# Exploring a minibinder's interface with a plasmid recombination enzyme

The target was a plasmid recombination enzyme from Nitrosomonadales, possibly a single domain of the full protein. Its binding site was a largely hydrophobic patch of helices and loops near the C-terminus.

Target sequence: MASSHLLRLGRVKGKNGVLEALKHNKRELQNERGTQSHIIASRSHLNYALHGDLTAQDIATHSKVQMLKAGIETPRSNCVMAVEIIFSLPIDRHSQDTRPFFSDCYEWTKQTFAGELLSFDVHLDESAPHGHALILPLIDGKMQGRDLIGNSGNLYRLINLFHRSVGVKHGLSRRDKKHLNQSERERLGRSVLNRLRGDSVQASAIWAWVRDAIMKDPEPCAQMLGVAVSPAPKKERHFVDIKRSKGKGAFLT

Starting binder, a three-helix design of 64 residues: MSIFEAYLEFLNMLVDRHIDSLFRYLKAEGLLESDEEEPSDEEEARIRRIVEEDFEELKRLREQ

Modelled complex:
């Protein structure tokens, strides 16, 4: 699934959220909380910054000062304090020089997103190479992180733009995904869940949450499991006819 | 890739995308205690540990 996770957007919330995100991205928390299991500590020296080669505290302080200058002293608890953009390469790209790719990601980020880029950190100490950009979404005196991330249509647009601008140059393939409407999402979610039917994963202590999350957001799971979007079923005017057709897929009969 | 081999990977992807709802779910189920509405980075690490432990239990059950 080499290209499916090239670009992710996230929200950083909370009074100390920017500082904590920066401490993670700069690996400052290892002495405080121990190394997390997905981090290979012996490789953390390979990490580097394309922007914001400063301490997490210095950058977080700068971010807070910029907000104060704009008159934002006490943001609401659900305010998006930064937008995080994550660029991932396939695991097998560790064997290659990844700096040209992340340099292009850095330039693309500066050209594509409004707001001040706070940091761009490249991580080579995990299973896959990836980069983290953090953006202060302070635009025209307002925190506009929700608008900067947008809806699912904007995410799709950004993923396509990234693929054309950067991914193609670096030999990363991406299946063209059509924007799914609600009905298509629901059918895809049910197909994913049907693929999981009877599997021991359903004994999970969090299965109810997993099921609901799949129904809300089925595309990543479908891609990982090789499940395609089913065509819309024909309007069923003759329920008996569907039963008679037997066929490859089981229809409800 | 088998469904079970893929399961931890897509769990982690779902957690990444929906961490706030998982936080609320775990609190409601009594699997996590917190007074906060949103997880700190430390609480997120605990959530991921809970998910990993659940996966290890599923693996143990499958081997029976």
């Amino acid at each position: 699934m080499a290209s499916s996770h090239l670009l992710r957007l996230g929200r950083v919330k909370g009074k100390n959220g920017v500082l904590e995100a920066l401490k993670h991205n700069k690996r400052e928390l290892q002495n405080e909380r121990g190394t997390q299991s997905h981090i290979i500590a012996s490789r953390s020296h390979l990490n580097y910054a394309l922007h914001g080669d400063l301490t997490a505290q210095d950058i977080a302080t700068h971010s807070k000062v910029q907000m104060l200058k704009a008159g934002i002293e006490t943001p609401r608890s659900n305010c998006v304090m930064a937008v995080e953009i994550i660029f991932s390469l396939p695991i097998d790209r560790h064997s290659q020089d990844t700096r040209p790719f992340f340099s292009d990601c850095y330039e693309w980020t500066k050209q594509t997103f409004a707001g001040e880029l706070l940091s761009f950190d490249v991580h080579l100490d995990e299973s896959a190479p990836h980069g983290h950009a953090l953006i202060l979404p302070l635009i025209d005196g307002k925190m506009q992180g929700r608008d900067l991330i947008g809806n699912s249509g904007n995410l799709y647009r950004l993923i396509n733009l990234f693929h054309r601008s950067v991914g193609v140059k670096h030999g990363l393939s991406r299946r063209d995904k059509k924007h799914l409407n609600q009905s298509e999402r629901e059918r895809l979610g049910r197909s994913v869940l049907n693929r999981l039917r009877g599997d021991s994963v359903q004994a999970s202590a969090i299965w109810a949450w997993v099921r609901d999350a799949i129904m809300k957001d089925p595309e990543p799971c479908a891609q990982m499991l090789g499940v395609a979007v089913s065509p819309a079923p024909k309007k069923e005017r003759h329920f008996v006819d569907i039963k008679r057709s037997k066929g490859k897929g089981a229809f409800l009969t | 890739m088998s469904i079970f081999e893929a399961y931890l990977e897509f769990l982690n992807m779902l957690v990444d995308r929906h961490i706030d709802s998982l936080f609320r779910y775990l609190k409601a189920e009594g699997l996590l205690e917190s007074d906060e509405e949103e997880p700190s980075d430390e609480e997120e690490a605990r959530i991921r540990r809970i998910v990993e432990e659940d996966f290890e239990e599923l693996k143990r059950l499958r081997e029976q």

The site ran mainly from target Arg195 to Leu225. The binder's first helix lay along target Val201, Val210, Ile214 and Met224, its second met target Trp209, and its third covered the target loop around Ser204.

All structures and binding outcomes here were predictions from computer models, with nothing measured. Each trial mutated the current lead, initially the starting design, and was compared with it.

## Trial 1

The pair p.Glu9Val + p.Glu42Gly gave a large predicted loss. Binder Glu9, in the first helix, had rested against target Met224, while Glu42, in the third, had no lasting partner. The variant could not be placed reliably on the target. Valine and glycine both suit helices less well than glutamate, so either could have contributed.

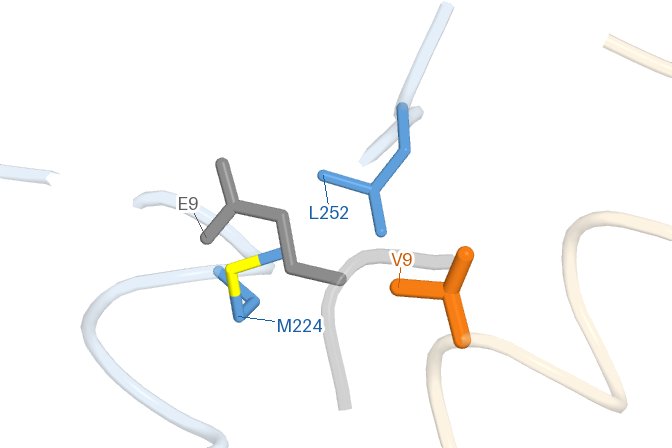
Binder p.Glu9Val with target Met224 and Leu252, showing the old side chain in gray, the new in orange and target residues in blue. Dashes in these pictures mark polar contacts in a single prediction; the discussion ignores those that don't recur across predictions.

## Trial 2

With p.Tyr25Gln + p.Arg62Asn, predicted binding was sharply reduced, and no dependable complex emerged. Tyr25, in the binder's second helix, had covered target Ile206, Ala208 and Trp209, whereas binder Arg62 only grazed target Asp199 and Ser200. Losing the aromatic ring seemed the likelier cause, although neither mutation was tried alone.

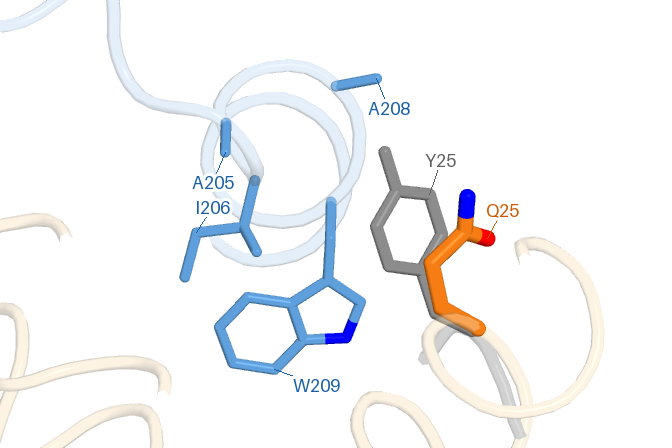
Binder p.Tyr25Gln, overlaid on the earlier pose, with target Ile206, Ala208 and Trp209.

## Trial 3

The combination p.Leu14Arg + p.Asp41Leu was strongly disfavored by the calculation, and its placement was uncertain. Leu14, in the binder's first helix, had nestled among target Trp209, Val210 and Ala213, while binder Asp41 made no consistent contact. A charged arginine probably fitted that nonpolar patch poorly, though the accompanying leucine may also have mattered.

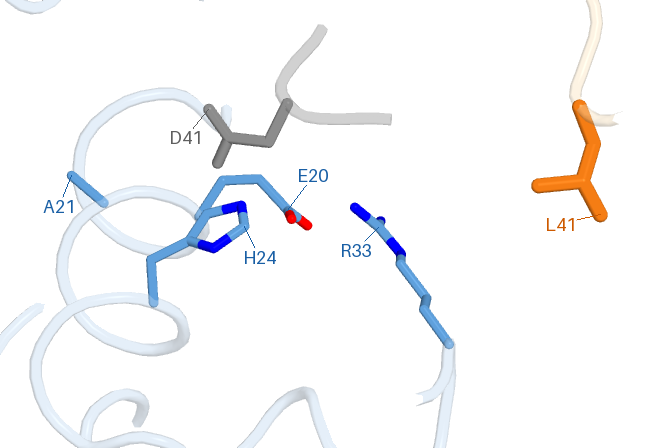
Binder p.Asp41Leu, overlaid on the earlier pose, with target Glu20, Ala21, His24 and Arg33.

## Trial 4

On its own, p.Leu22Trp produced a large predicted loss. Leu22, in the binder's second helix, had leaned against target Trp209, and the variant found no convincing binding arrangement. Tryptophan is also hydrophobic, which suggested that its bulk or rigid shape was the problem.

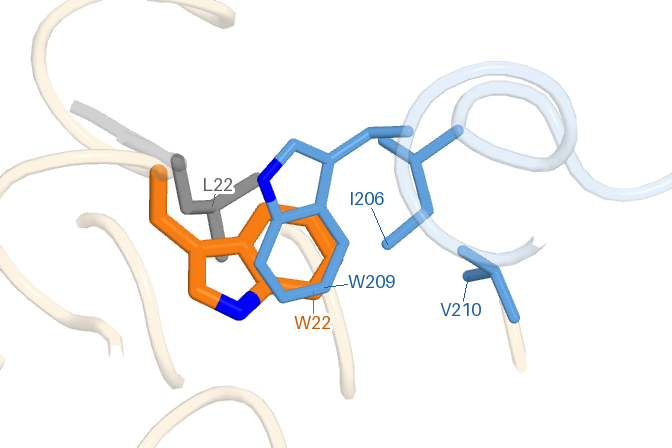
Binder p.Leu22Trp, overlaid on the earlier pose, with target Ile206, Trp209 and Val210.

## Trial 5

After p.Arg17Glu + p.His18Glu, predicted binding was greatly reduced, with no trustworthy pose. Binder Arg17 had formed a salt bridge with target Asp217, and neighboring His18, in a loop, had touched target Trp209. Two acidic side chains could have repelled the aspartate and covered the tryptophan poorly, but this trial could not separate those effects.

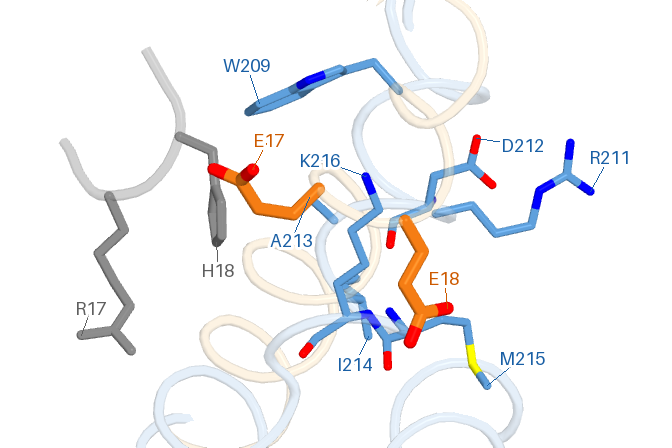
Binder p.Arg17Glu + p.His18Glu, overlaid on the earlier pose, with target Trp209, Asp212, Ala213 and Lys216.

## Trial 6

The mutations p.Tyr7Phe + p.Met13Lys brought a large predicted loss and left the binding geometry unresolved. In the binder's first helix, Tyr7 had contacted target Val201, and Met13 had lain against target Pro220 and Met224. One mutation removed a hydroxyl and the other put a charge beside nonpolar residues. Either might have been costly.

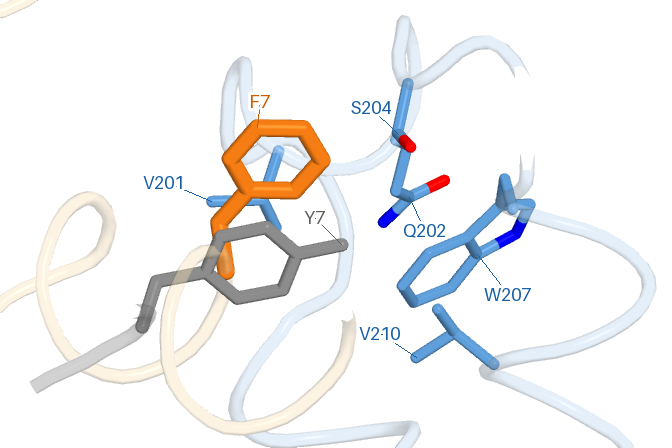
Binder p.Tyr7Phe, overlaid on the earlier pose, with target Val201, Ser204, Trp207 and Val210.

## Trial 7

With p.Ile3Leu + p.His18Phe, predicted binding was essentially unchanged. The binder shifted, and its residue 3 exchanged target Asp199 for Leu225. Binder Phe18 kept the histidine's contact with target Trp209 and added Ala213, Lys216 and Asp217. Touching more residues brought no clear advantage, and the pair was not kept.

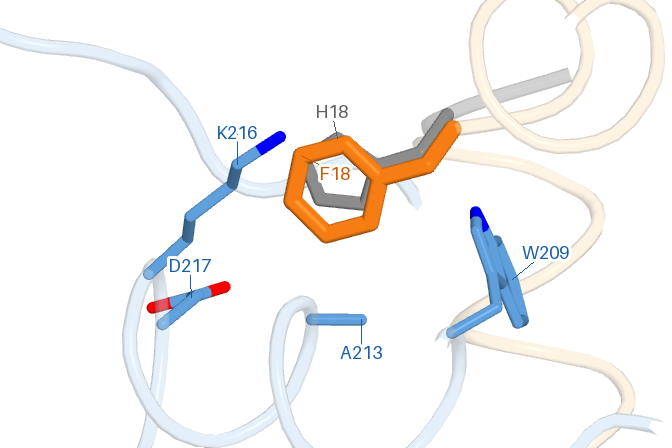
Binder p.His18Phe, with the old binder overlaid on the new pose, beside target Trp209, Ala213, Lys216 and Asp217.

## Trial 8

The pair p.Glu9Asp + p.Leu22Glu was heavily disfavored by the calculation. Binder Glu9 and Leu22 had met target Met224 and Trp209, respectively, but the variant had no credible placement. Aspartate shortened the first side chain, and glutamate made the second charged, so both contacts may have suffered.

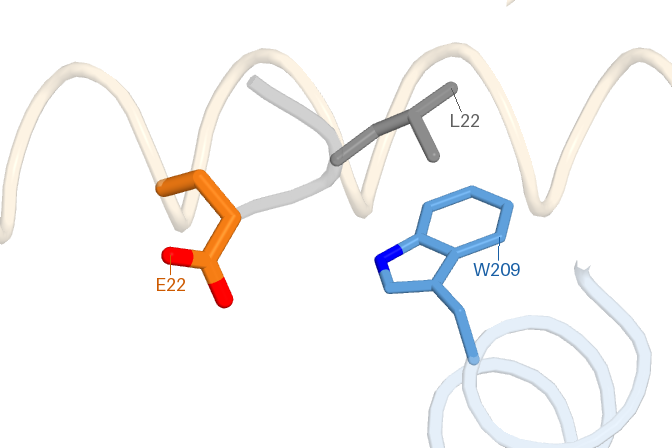
Binder p.Leu22Glu, overlaid on the earlier pose, with target Trp209.

## Trial 9

The single mutation p.Phe10Tyr delivered a large predicted gain and became the current lead. Phe10, in the binder's first helix, had sat against target Ile214, Cys221 and Met224. Tyrosine retained these partners and reached target Pro220 as the pose shifted. No hydrogen bond was identified for the added hydroxyl, so better seating of the ring was a plausible explanation.

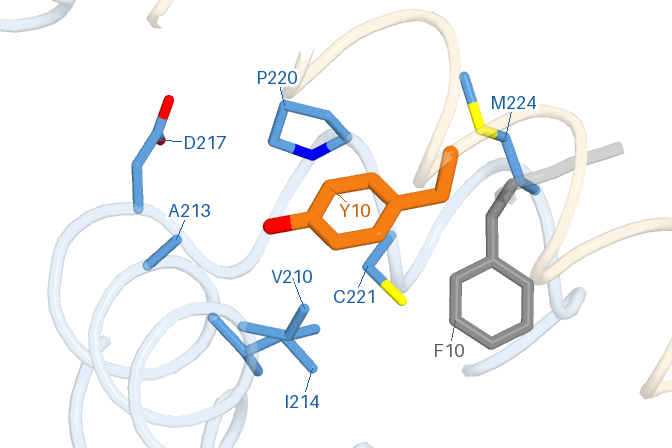
Binder p.Phe10Tyr with target Ile214, Pro220, Cys221 and Met224.

## Trial 10

Adding p.Leu11Val + p.Arg17Glu improved predicted binding, and both were carried forward. Binder Leu11 had only skimmed target Ile206 and Val210, whereas the shorter valine settled against Val210. Binder Arg17 by now merely brushed target Leu155; its replacement contacted target His163 and formed a salt bridge with Arg174. The pose moved again, bringing binder Tyr7 against target Leu196.

Either mutation could have supplied the benefit. The same glutamate had been part of a large predicted loss in trial 5, with a different partner mutation and background.

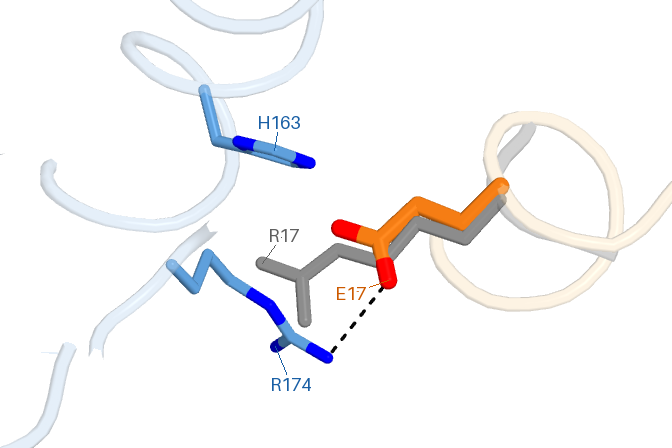
Binder p.Arg17Glu, with the old binder overlaid on the new pose, beside target His163 and Arg174.

## Trial 11

The mutation p.Tyr10Met caused a large predicted loss. Binder Tyr10 had spanned target Val210, Ile214, Pro220, Cys221 and Met224, and methionine let go of Pro220 and Met224. The binder shifted, and its Tyr7 left target Leu196. A flexible hydrophobic chain apparently could not replace the broad ring.

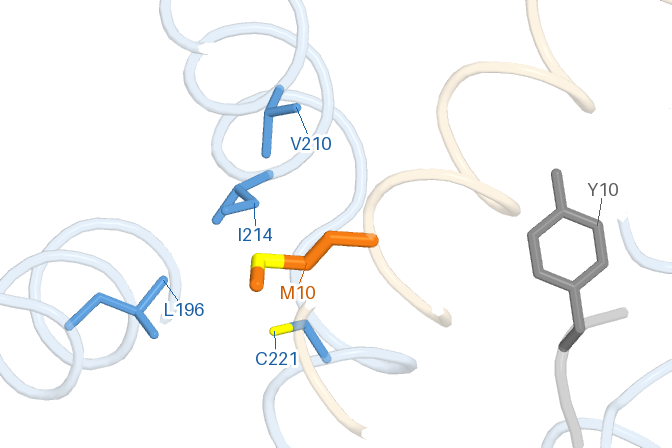
Binder p.Tyr10Met, with the old binder overlaid on the new pose, beside target Leu196, Val210, Ile214 and Cys221.

## Trial 12

With p.Tyr7Gln + p.Leu26Met, predicted binding was steeply reduced, and the model gave no reliable complex. Binder Tyr7 had been surrounded by target Leu196, Val201, Trp207 and Val210, while binder Leu26 scarcely reached target Ile206. Replacing such a well-packed ring with a polar amide was the more likely source of trouble.

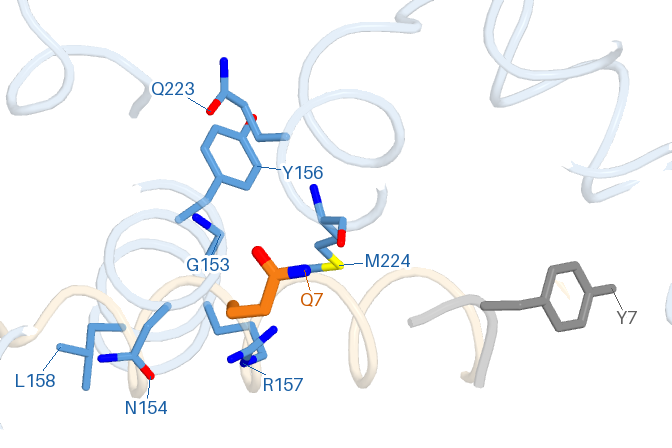
Binder p.Tyr7Gln, overlaid on the earlier pose, with target Tyr156, Arg157, Gln223 and Met224.

## Trial 13

The mutation p.Leu31Val left predicted binding about the same and was not retained. This binder loop position lost its faint contact with target Ala205. Elsewhere, binder Arg62 gained a hydrogen bond to target Ser200, and binder Tyr7 parted from target Leu196, with little net effect.

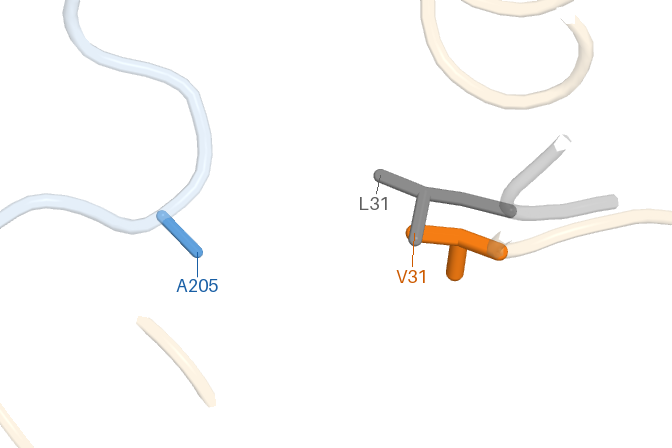
Binder p.Leu31Val with target Ala205.

## Trial 14

At the same position, p.Leu31Phe was neither favored nor disfavored by the calculation, so the current lead stood. Like leucine, the ring only grazed target Ala205, and binder Arg62 again gained a hydrogen bond to target Ser200. Tolerance of both smaller and larger side chains suggested a peripheral position.

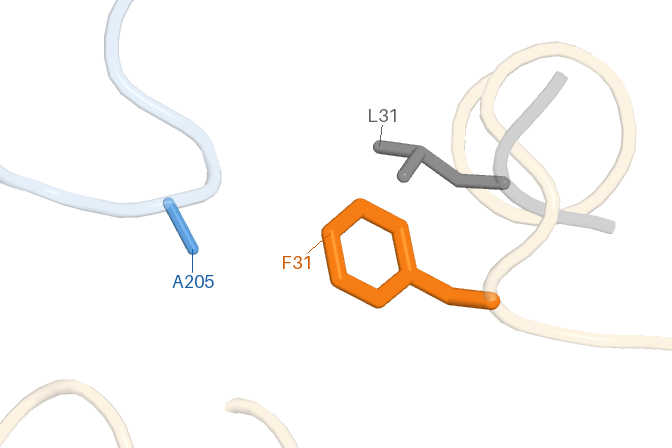
Binder p.Leu31Phe with target Ala205.

## Trial 15

The pair p.Val11Leu + p.Asp16Glu reduced predicted binding. Restoring binder Leu11 loosened the contact with target Val210. Binder residue 16 gave up a salt bridge to target Arg164 for contacts with Tyr156 and Arg157 and a backbone hydrogen bond with Asn160.

Binder Glu9 and Asn12 picked up target Tyr156 and Gly153, respectively, but binder Tyr7 lost target Leu196 and Trp207, and binder Tyr10 lost target Val210. The new outlying contacts seemingly did not compensate for poorer central packing.

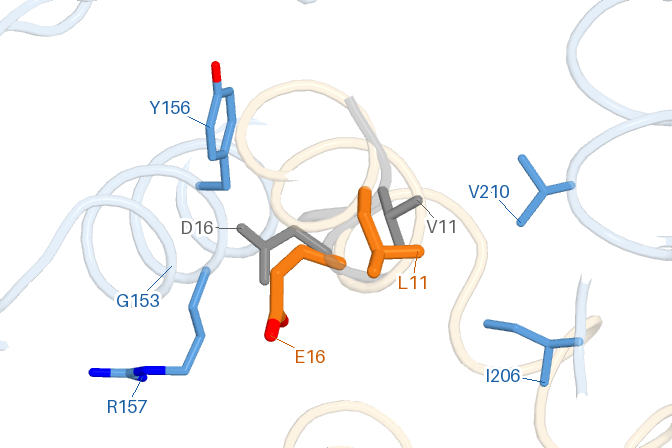
Binder p.Val11Leu + p.Asp16Glu, with the old binder overlaid on the new pose, beside target Tyr156, Arg157, Ile206 and Val210.

## Trial 16

After p.Leu14Met + p.Arg62Tyr, predicted binding was roughly unchanged, and neither was kept. Binder Met14 held target Trp209 but lost Val210 and Ala213. Binder Tyr62 replaced a salt bridge to target Asp199 with a hydrogen bond and lay along Asp199, Ser200 and Val201. Binder Tyr7 traded target Leu196 for a hydrogen bond to Ser204, and binder Phe4 left target Val201. These changes may have offset each other.

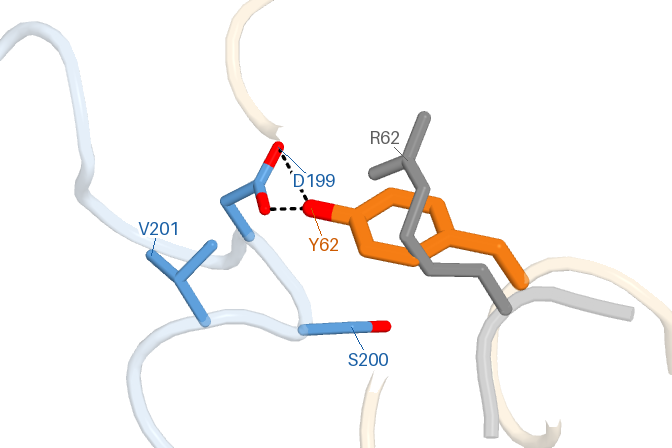
Binder p.Arg62Tyr with target Asp199, Ser200 and Val201.

## Trial 17

Together, p.Met1Gly + p.Leu8Val gave a predicted gain and joined the current lead. Binder Met1 had lightly touched target Arg157, while binder Leu8 and both replacements had no steady partner. Binder Tyr7 and Arg62 gained hydrogen bonds to target Ser204 and Ser200, respectively, as binder Phe4 left target Val201 and binder Tyr7 left target Leu196. Contacts at the mutated positions did not explain the result, which may have been indirect.

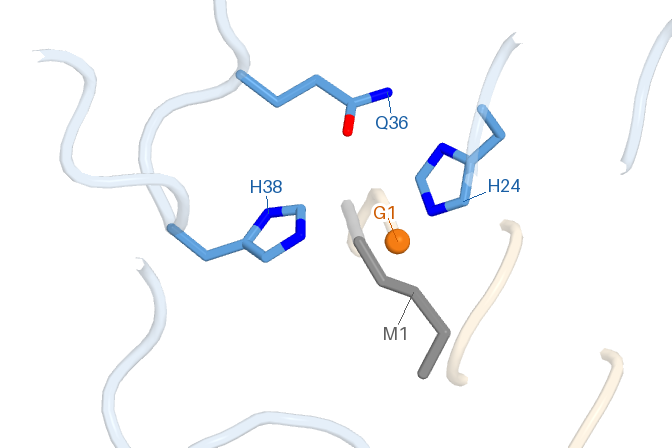
Binder p.Met1Gly, with the old binder overlaid on the new pose, beside target His24, Gln36 and His38.

## Trial 18

The combination p.Tyr7Ser + p.Leu58Asp was strongly disfavored by the calculation, with no well-defined pose. Binder Tyr7 had contacted target Val201, Trp207 and Val210 while hydrogen bonding to Ser204. Leu58, in the binder's third helix, had covered target Val201, Ala203 and Ser204. Small polar replacements probably stripped hydrophobic cover from around their shared valine.

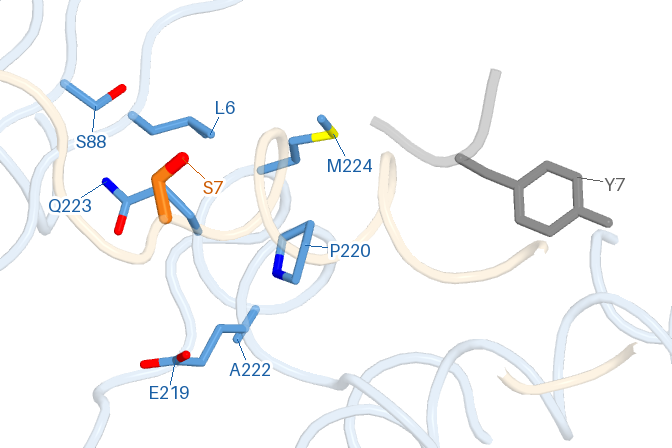
Binder p.Tyr7Ser, overlaid on the earlier pose, with target Glu219, Pro220, Gln223 and Met224.

## The best design

The best design came from trial 17 and carried p.Met1Gly + p.Leu8Val + p.Phe10Tyr + p.Leu11Val + p.Arg17Glu. It showed a large predicted gain over the start, with a confidently modeled interface.

Final sequence: GSIFEAYVEYVNMLVDEHIDSLFRYLKAEGLLESDEEEPSDEEEARIRRIVEEDFEELKRLREQ

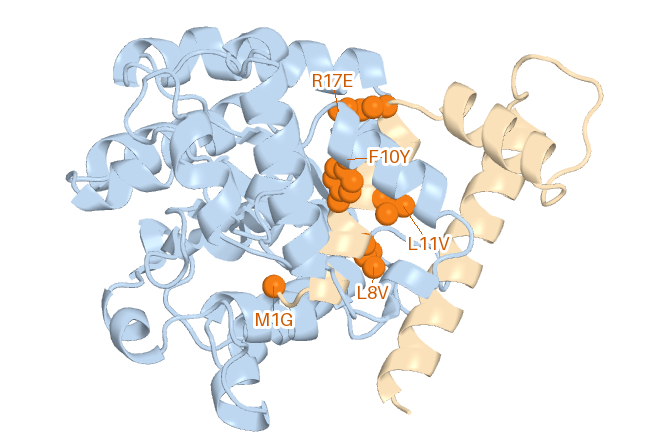
The whole final complex, with the target in pale blue, the binder in pale orange and side chains that differ from the start as orange spheres.

## What this target wants from a binder

The predictions favored two tyrosines on the binder's first helix. Tyr10 spanned the target surface from Val210 to Met224 and clearly outranked phenylalanine and methionine in single mutations. Tyr7 combined hydrophobic packing with a hydrogen bond to target Ser204, though it was only ever replaced alongside another residue. Nearby, the favored binder had nonpolar Val11, Met13 and Leu14.

Target Trp209 was enclosed by binder Leu14, His18, Leu22 and Tyr25, with a hydrogen bond from Ser21. Along the target loop from Asp199 to Ala205, binder Leu58 supplied hydrophobic cover, Asp54 hydrogen bonds, and Arg62 a salt bridge and a hydrogen bond. Binder Ser21 and Asp54 were never varied, so their importance was inferred from contacts alone.

The calculation disfavored tryptophan at binder position 22 and, in paired mutations, charges at positions 13, 14, 22 and 58 or loss of the rings at 7 and 25. Binder position 31 tolerated both hydrophobic replacements tried. Overall, the predictions favored a closely fitted aromatic and aliphatic center, with polar contacts around its rim.